# Designing an antibody Fv against an anticodon-binding domain

The target is an anticodon-binding domain-containing protein, or possibly one domain of it. The site spans helices, strands and loops, and mixes hydrophobic side chains with charges of both signs.

Target sequence: MRKGKKAMFPLWLSPTQIRLIPVSEHFVDYAWEILDKIEEADIRVDLDDRDISMGKKIREAEKEWIPYIAVIGKEEKETGELAVRIRETGGRNNMGLDELIAEINEKTMGLPKKPLPLPKMLSKRAKFV

Starting Fv: VH: QVQLQESGPGLVAPSQSLSITCTVSGFSLSSNGVNWVRQPPGKGLEWLGMINYKGNTAYNSALKSRLSISKDNSKSQVFLKMNSLHTDDTARYYCARGIDQAFKYWGQGTTLTVSS VL: DIVLTQSPASLSASVGETVTITCRASGNIDGLLAWYQQKQGKSPQLLVYYADILADGVPSRFSGSGSGTQYSLKINSLQPEDFGSYYCQHRGERQYTFGGGTKLEIK

The predicted pose of the binder on its target:
């Protein structure tokens, strides 16, 4: 089924496969917990913990062609699920963490897995805007 | 395409109960929440409550004792019930889809008049 | 819970002018603020979410800004179709809250 097509890397080659975006500093520690669980599944994940607007975070993640952008706010922390923006389909849905991991693992089955070549926390990266 | 449509009784007497149905299409209630908002004639928007995709509810604290929200995922319907109606409850009642902590899609609303 | 105060309550402006509507929160809301437009007799429509992200299909003459407790919606080069009411909205600890609204009238 075709919804809309954006330029993208093949998922297994994307430098970051999932970007976690906490909506405020109050959710950074929880997002870090989620990051650790995703990393245990050998999925390249980073976390945008910078003190900048949600608009900048989302626009920059889209400009980098991040295939899965997972937003973490109050509702997501309460339910244990993620608000996910999917580049391939243009979809935005809530997803369980295990569901998201399974989707990525299915799409990368049998392909090389590489570690993230950059610091996992965007605040620890050189600033480029 | 995402749609929400409200249906309700139109006219109800004071002290009676209201039941309004929101029928949705183009998205699943098993993965999305729905919010209820009302607007008295000539006045602003007032959030009433929500039901999330797991069925958990939250309500406007000023109205909580009179409100109940439920859903039927298989029928793609969300239900708003309000007891002990007052004439002040006269308003247009909307359902809306919440995502990214905002209401991107709204129904057209249904008018409730509470009058003896 | 957070209280949102909009100003002005009403505003008249001419086509082509630039207008700014403000929304003040009773406490820090970290940019978690949305703006809606409601034309007479119609449902509200989302304009902006996360303070500064335009919703799909919203003309670029609309923009949102702000941080902390102070937020603004700006409409450049006002068009006849922009008249109506505008509402800000935030999700707090227990519930969603709307501002009281700003009625924009075009002369």
């Amino acid at each position: 089924m075709r919804k809309g097509k954006k330029a993208m890397f093949p998922l297994w080659l994307s430098p970051t496969q999932i970007r976690l975006i906490p909506v405020s500093e109050h959710f950074v520690d929880y997002a870090w917990e989620i990051l650790d669980k995703i990393e245990e599944a050998d999925i390249r994940v980073d976390l945008d913990d910078r003190d900048i607007s949600m608009g900048k975070k989302i626009r920059e993640a889209e400009k980098e062609w991040i295939p899965y952008i997972a937003v973490i706010g109050k509702e997501e922390k309460e339910t244990g699920e993620l608000a996910v923006r999917i580049r391939e389909t243009g979809g935005r849905n809530n997803m369980g963490l295990d569901e998201l991991i399974a989707e990525i693992n299915e799409k990368t089955m049998g392909l090389p897995k590489k570690p993230l070549p950059l610091p996992k926390m965007l605040s620890k990266r050189a600033k480029f805007v | 395409q995402v749609q929400l449509q409200e249906s309700g009784p139109g006219l109800v007497a004071p002290s009676q109960s209201l039941s309004i149905t929101c029928t949705v299409s183009g998205f699943s209630l098993s993965s999305n929440g729905v919010n209820w908002v009302r607007q008295p004639p000539g006045k602003g928007l007032e959030w009433l409550g929500m039901i999330n995709y797991k069925g958990n509810t939250a309500y406007n604290s000023a109205l909580k004792s009179r409100l109940s929200i439920s859903k039927d995922n298989s029928k793609s319907q969300v239900f708003l019930k309000m007891n002990s109606l007052h004439t002040d409850d006269t308003a247009r009642y909307y359902c809306a889809r919440g995502i990214d902590q905002a209401f991107k899609y709204w129904g057209q609303g249904t008018t409730l008049t509470v009058s003896s | 819970d957070i209280v949102l105060t909009q100003s002005p309550a009403s505003l008249s402006a001419s086509v082509g002018e630039t207008v700014t509507i403000t929304c003040r929160a009773s406490g820090n809301i970290d940019g978690l603020l949305a703006w809606y437009q409601q034309k007479q007799g119609k449902s509200p429509q989302l304009l902006v979410y996360y303070a500064d992200i335009l919703a799909d299909g919203v003309p670029s003459r609309f923009s949102g800004s702000g941080s902390g407790t102070q937020y603004s919606l700006k409409i450049n080069s006002l068009q006849p179709e922009d008249f109506g009411s505008y509402y800000c909205q935030h999700r707090g600890e227990r519930q969603y809250t709307f501002g009281g609204g700003t009625k924009l009238e075009i002369k």

Every structure here is computed, and the effect of each mutation is inferred from a prediction rather than measured. Numbering runs sequentially along each chain, not by an antibody scheme. Binder residues are marked VH or VL, and unmarked residues belong to the target. Each mutant is built on and compared with the incumbent, the best design so far.

## The loops facing target S24, T79 and E81

Q: Is VL D30N an upgrade?

A: No, it is a predicted downgrade. In the starting design, VL D30 of CDR-L1 rests against target S24. Asparagine keeps the shape but drops the charge, and the mutant cannot be placed reliably on the target, so there are no new contacts to explain the loss.

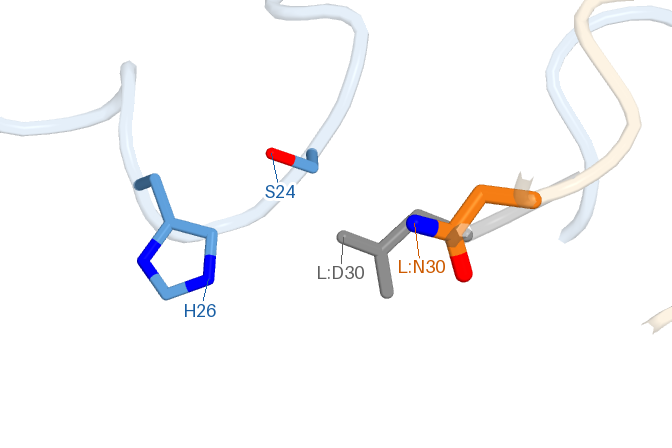
VL D30N beside target S24 and H26, with the old side chain gray, the new one orange and target residues blue. Dashes in these pictures mark polar contacts in a single prediction; the description keeps to bonds found in a majority of the models.

Q: How do VH S31D, VH N52T and VL D30N alter the way the binder recognises the target?

A: Predicted recognition worsens. VH S31 in CDR-H1 only grazes N94, as VH N52 in CDR-H2 does T79, and the mutant's position is uncertain. Since VL D30N is harmful alone, this says little about either VH mutation.

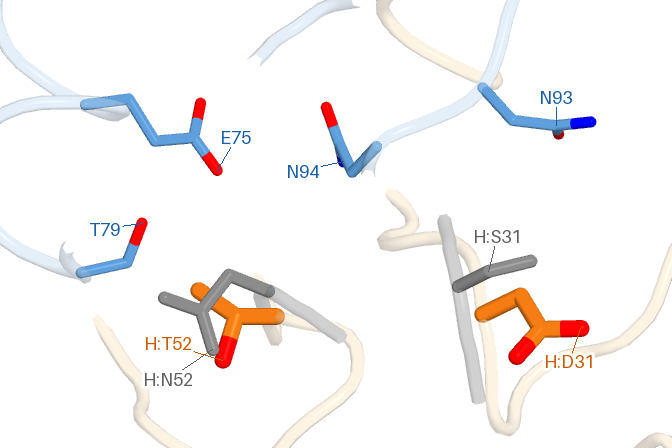
VH S31D and VH N52T laid onto the incumbent's pose, with target E75, T79, N93 and N94.

Q: Do VH Y53D, VL I53R and VL R91L undermine what the incumbent already does well?

A: Yes, they are predicted to undermine it. VH Y53 lies against T79 and E81, VL I53 of CDR-L2 covers G55 and I58, and VL R91 of CDR-L3 skims K74, E75 and E78. No dependable complex emerges. Putting charges at two packing positions, including an acid near E81, is a plausible cause.

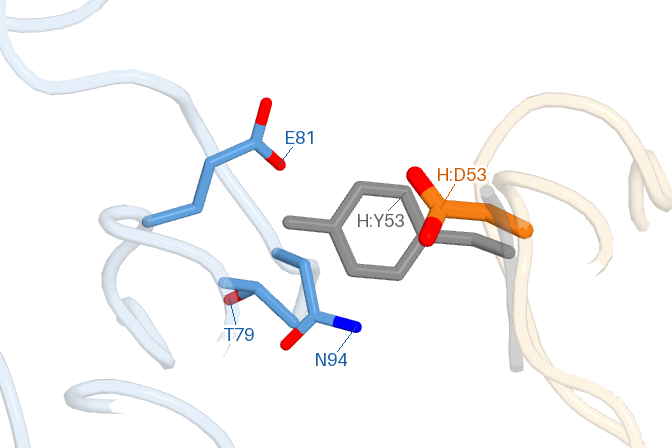
VH Y53D laid onto the incumbent's pose, with target T79, E81 and N94.

Q: Does the mutant with VH Y53G, VL L32F and VL D52P retain less affinity than the incumbent?

A: Yes, it is expected to retain less. It removes the VH Y53 ring, enlarges VL L32 where it meets V23, and replaces VL D52, which pairs with R59, with a rigid proline. Its placement is unreliable and the three effects cannot be separated. The starting design remains the incumbent.

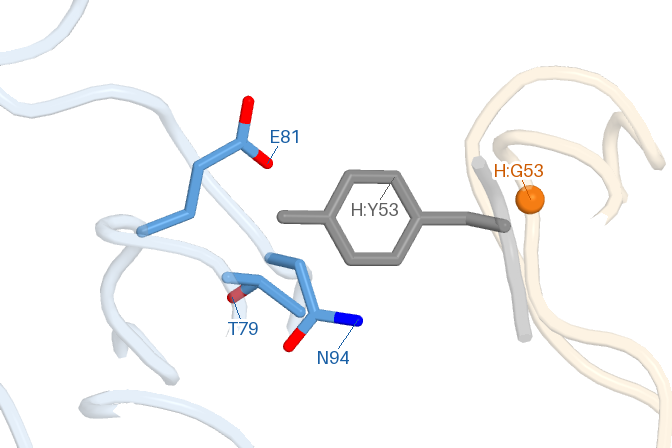
VH Y53G overlaid on the incumbent's pose, near target T79, E81 and N94.

## The helical patches around target E75 and I58

Q: Are VH G33Y, VH Q101K and VL R94P together an upgrade?

A: Yes, a predicted upgrade, and all three carry forward. In CDR-H3, VH Q101 only brushes V23, G73 and K74, whereas lysine forms salt bridges with the acidic pair E75 and E76. VH G33 has no steady contact, but tyrosine leans on N94 and hydrogen-bonds to it and to E75. VL position 94 has no lasting contact before or after.

The binder shifts: VL E93 meets E75, VH Y53 leaves T79, VL L32 leaves V23, and VH K104 moves away from the like-charged R92. The new VH contacts probably help, though no mutation is isolated.

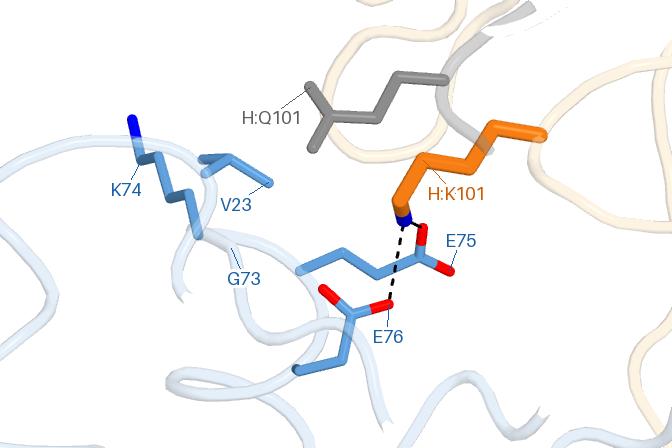
VH Q101K with target V23, G73, K74, E75 and E76.

Q: How do VH D100G, VL Y50E and VL D52E alter recognition?

A: Modelled recognition becomes far worse. In the incumbent, VH D100 forms a salt bridge with R85, VL D52 forms one with R59, and VL Y50 sits on M54, I58 and V71. The mutant has no trustworthy pose. Removing the partner of R85 and offering a carboxylate to a hydrophobic patch are both likely costs.

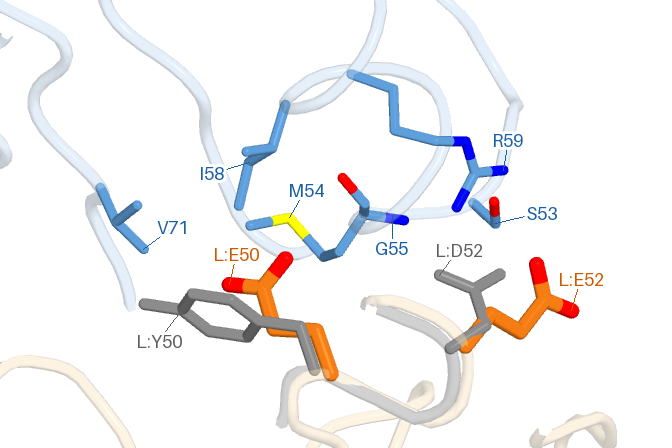
VL Y50E and VL D52E laid onto the incumbent's pose, with target M54, I58, R59 and V71.

Q: Does VL R91K undermine the incumbent's strengths?

A: No, it is predicted to build on them, and it is kept. Arginine and lysine both form a salt bridge from CDR-L3 to E75. Lysine's smaller charged tip may fit better where VH K101 also reaches E75, but the contacts do not explain the gain.

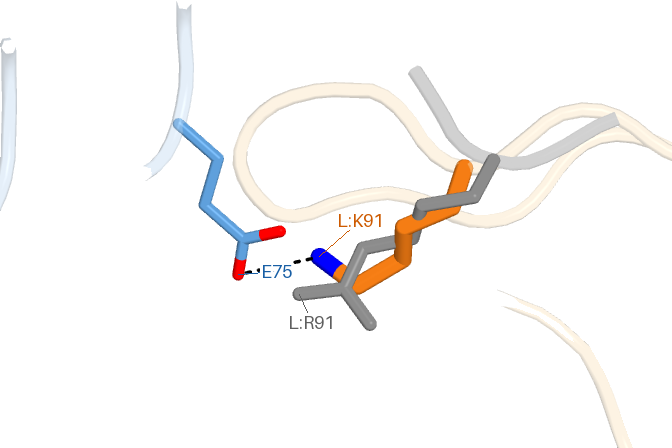
VL R91K with target E75.

## The loop around target R92 and the VL flank

Q: Does the VH S31D mutant retain less affinity than the incumbent?

A: No, it is predicted to hold more, and becomes the incumbent. Serine scarcely reaches N93, while aspartate forms a salt bridge with R92 and the two backbones share a hydrogen bond. VH Y53 now meets R92, VH K54 pairs with E99, and VH Y33 trades packing against N94 for a hydrogen bond to its backbone. VL E93 also escapes the like charge of E78.

An acid holding R92 seems to organise the neighbouring contacts. The same mutation appears earlier in a losing trio, so a combination can be a poor guide to its parts.

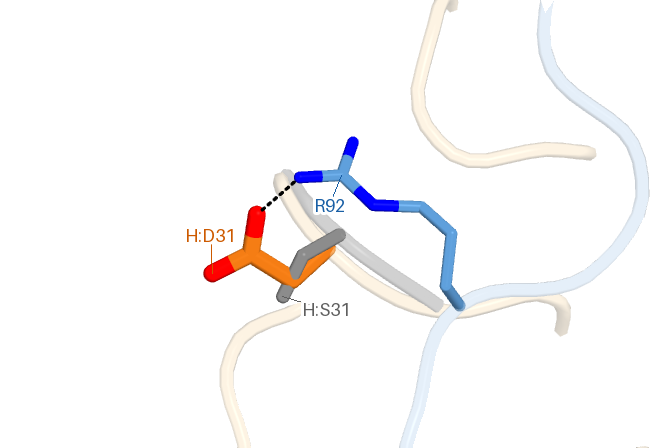
VH S31D with target R92, the old binder laid onto the new pose.

Q: Are VH G98S, VL D52G and VL G92Y an upgrade?

A: Yes, a large predicted upgrade, and all three are kept. VH G98 in CDR-H3 hydrogen-bonds to N93 through its backbone, and serine also bonds to N93. VL G92 in CDR-L3 merely grazes E75, whereas tyrosine lies against K74, whose long hydrocarbon stem can suit a ring. VL D52 by now only skims S53, G55 and R59, so glycine gives up little.

Elsewhere, VH D31 gains a hydrogen bond to T89 and VL E93 loosens from E75. The credit belongs to the set.

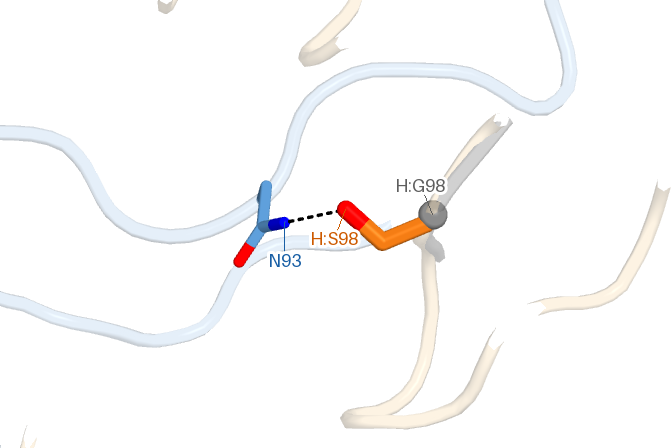
VH G98S with target N93.

Q: How does VL D30N alter recognition in this incumbent?

A: Predicted recognition worsens sharply. Both aspartate and asparagine rest on V23, and the only contact lost is the packing of VH D100 against R85. That hardly explains the size of the drop, but two losses in different backgrounds suggest that the negative charge matters.

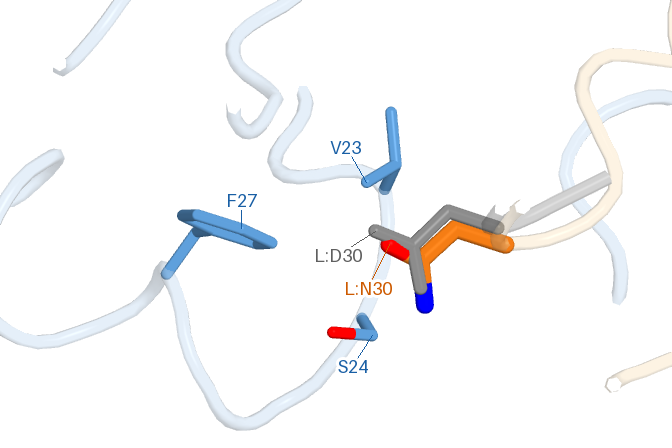
VL D30N with target V23, S24 and F27.

## CDR-H2 and CDR-L2

Q: Do VH K54G, VH I99A and VL I53L undermine the incumbent?

A: Yes, severely, according to the prediction. Glycine forfeits the salt bridge from VH K54 to E99. VH I99 spans R85, G91 and R92, while alanine reaches only R92. VL L53 keeps the contacts with G55 and I58 and adds R59.

The binder shifts, bringing VH Y33 and VH Y53 onto E81, and VH D31 loses its hydrogen bonds to T89 and R92. The shortened VH side chains are the likelier culprits.

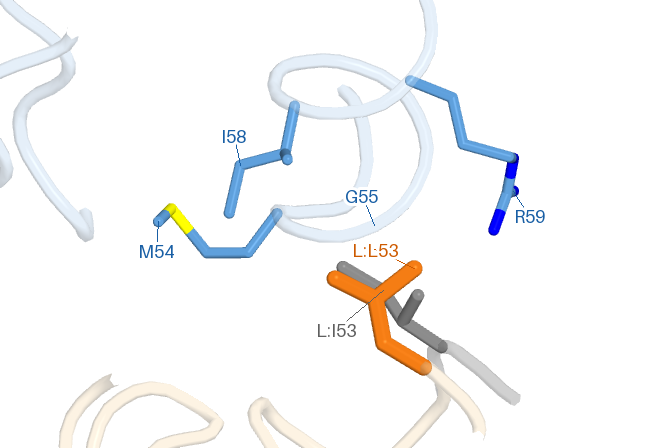
VL I53L with target M54, G55, I58 and R59.

Q: Does the VH Y53L mutant retain less affinity than the incumbent?

A: Yes, it is expected to retain far less. Tyrosine lies across R92, M95 and E99 and hydrogen-bonds to E99. Leucine, shorter and without a hydroxyl, just brushes N94. VH K54 gains a salt bridge with E81, but the hydrogen bonds from VH D31 to T89 and R92 and from VH Y33 to N94 disappear. The tyrosine appears to keep CDR-H1 seated too.

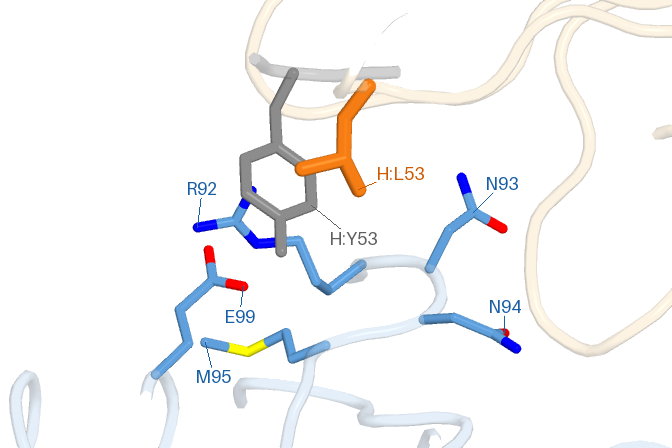
VH Y53L with target R92, N93, N94, M95 and E99.

Q: Are VL G52E, VL E93S and VL Y96K an upgrade?

A: No, a large predicted downgrade. Where glycine has no steady contact, VL E52 touches G55 and hydrogen-bonds to its backbone and to S53. In CDR-L3, VL Y96 only grazes N93, while lysine forms a salt bridge with E75. VL position 93 skims E75 either way.

Across the interface, VH Y53 picks up N94 and G96, while VH D31 and VH Y33 lose the same hydrogen bonds as in the previous mutant. Those losses seem to outweigh the local gains.

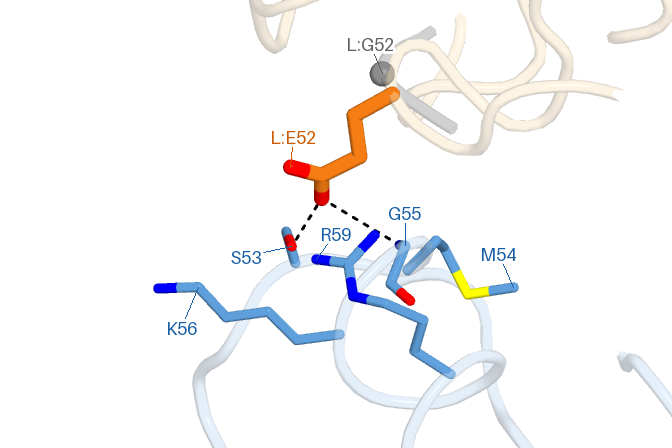
VL G52E with target S53, M54, G55, K56 and R59.

Q: How do VH N52T, VL G52E and VL E93S alter recognition?

A: Computed recognition is far worse. VH position 52 has no steady contact before or after, VL E52 again reaches S53 and G55, and VL S93 settles against K74. The binder shifts, both VH Y33 and VH Y53 meet E81, and VH D31 loses its salt bridge as well as its hydrogen bonds. Which mutation drives the shift is unclear.

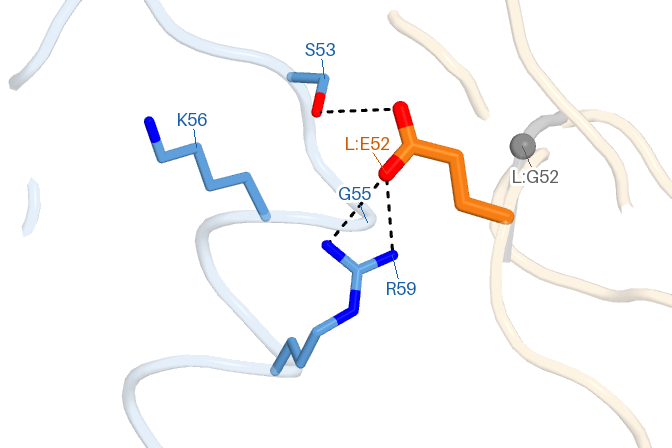
VL G52E with target S53, G55, K56 and R59.

Q: Does VL I53L alone undermine the incumbent?

A: No, it is predicted to keep pace, and the incumbent stays. Leucine covers G55 and I58 as isoleucine does, and adds R59. Either branched hydrophobic side chain seems to serve, which points to VH K54G, VH I99A or both as the trouble in the earlier trio.

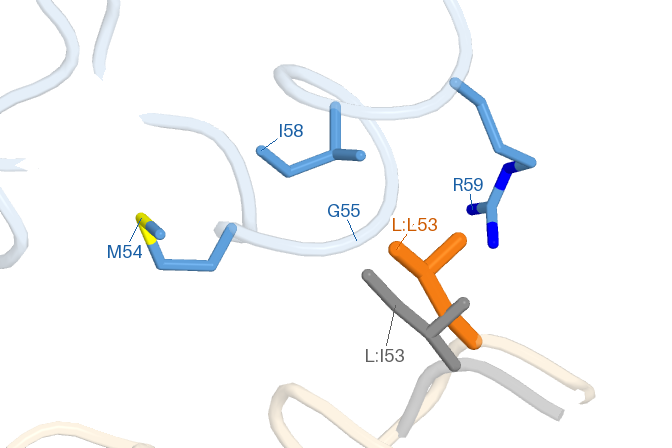
VL I53L beside target M54, G55, I58 and R59.

Q: Does the single VL G52E mutant retain less affinity than the incumbent?

A: No, its predicted affinity is about the same, and glycine stays. Glutamate adds packing on G55, a salt bridge with R59, and hydrogen bonds to S53 and the backbones of G55 and K56. These may only repay the cost of stripping water from a charge and ordering a flexible side chain. The two losing trios containing it probably owe their losses to its companions; both include VL E93S, which is not tested alone.

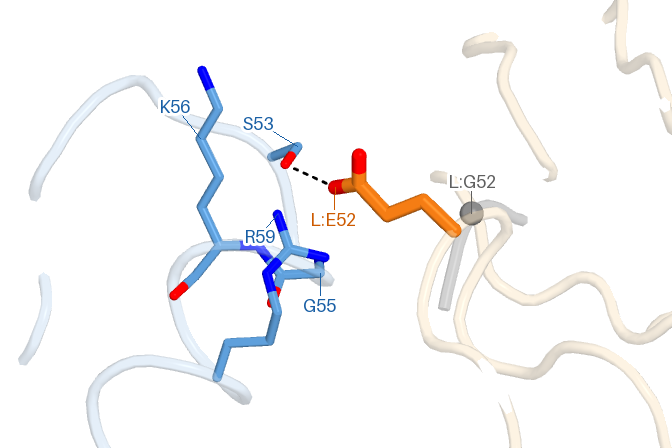
VL G52E beside target S53, G55, K56 and R59.

## CDR-H1

Q: Is VH D31Y an upgrade?

A: No, a large predicted downgrade. Aspartate engages both T89 and R92, whereas the bulky, neutral tyrosine only brushes N93. VH Y33 loses its packing on N93 and its bond to N94, and VH Y53 moves from R92 to N94. VH D100 gains a salt bridge with R92, apparently without making up the loss.

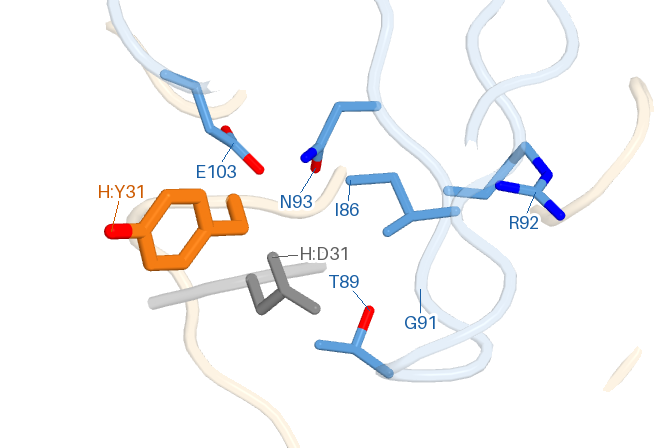
VH D31Y with target I86, T89, G91, R92, N93 and E103.

## The whole interface

The best design carries VH S31D, VH G33Y, VH G98S and VH Q101K, together with VL D52G, VL R91K, VL G92Y and VL R94P. It is predicted to be far better than the start, and its interface is modelled with confidence.

Final Fv: VH: QVQLQESGPGLVAPSQSLSITCTVSGFSLSDNYVNWVRQPPGKGLEWLGMINYKGNTAYNSALKSRLSISKDNSKSQVFLKMNSLHTDDTARYYCARSIDKAFKYWGQGTTLTVSS VL: DIVLTQSPASLSASVGETVTITCRASGNIDGLLAWYQQKQGKSPQLLVYYAGILADGVPSRFSGSGSGTQYSLKINSLQPEDFGSYYCQHKYEPQYTFGGGTKLEIK

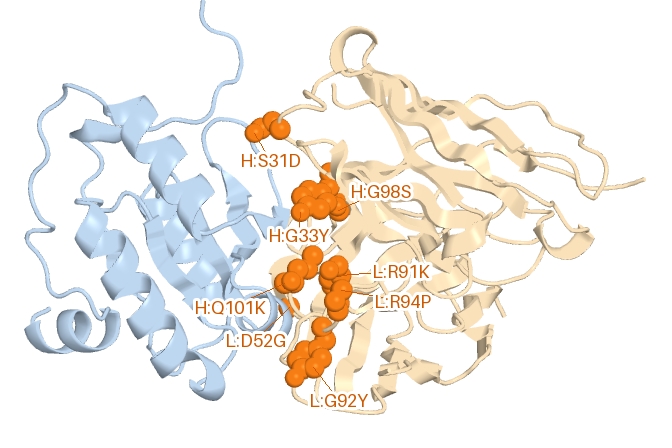
The final complex, with the target pale blue, the binder pale orange and side chains that differ from the start as orange spheres.

Around R92, the predictions favor a short acid at VH 31 to engage T89 and R92, and tyrosine at VH 53 to span R92, M95 and E99. Single mutations support both choices, along with aspartate at VL 30 and lysine at VL 91, facing E75.

On the weaker evidence of combined mutations, they favor lysines at VH 54 and VH 101 for E99 and the E75/E76 pair, and aspartate at VH 100 for R85. They also favor isoleucine at VH 99 across R85, G91 and R92, tyrosine at VH 33 and serine at VH 98 along N93 and N94, and tyrosine at VL 92 against K74. The patch around M54 and I58 suits tyrosine at VL 50 and isoleucine or leucine at VL 53, while VL 52 accepts glycine or glutamate.

The predictions argue against placing charges on that hydrophobic patch, trimming the VH side chains around R92, or adding contacts elsewhere at the expense of CDR-H1's hold on T89 and R92.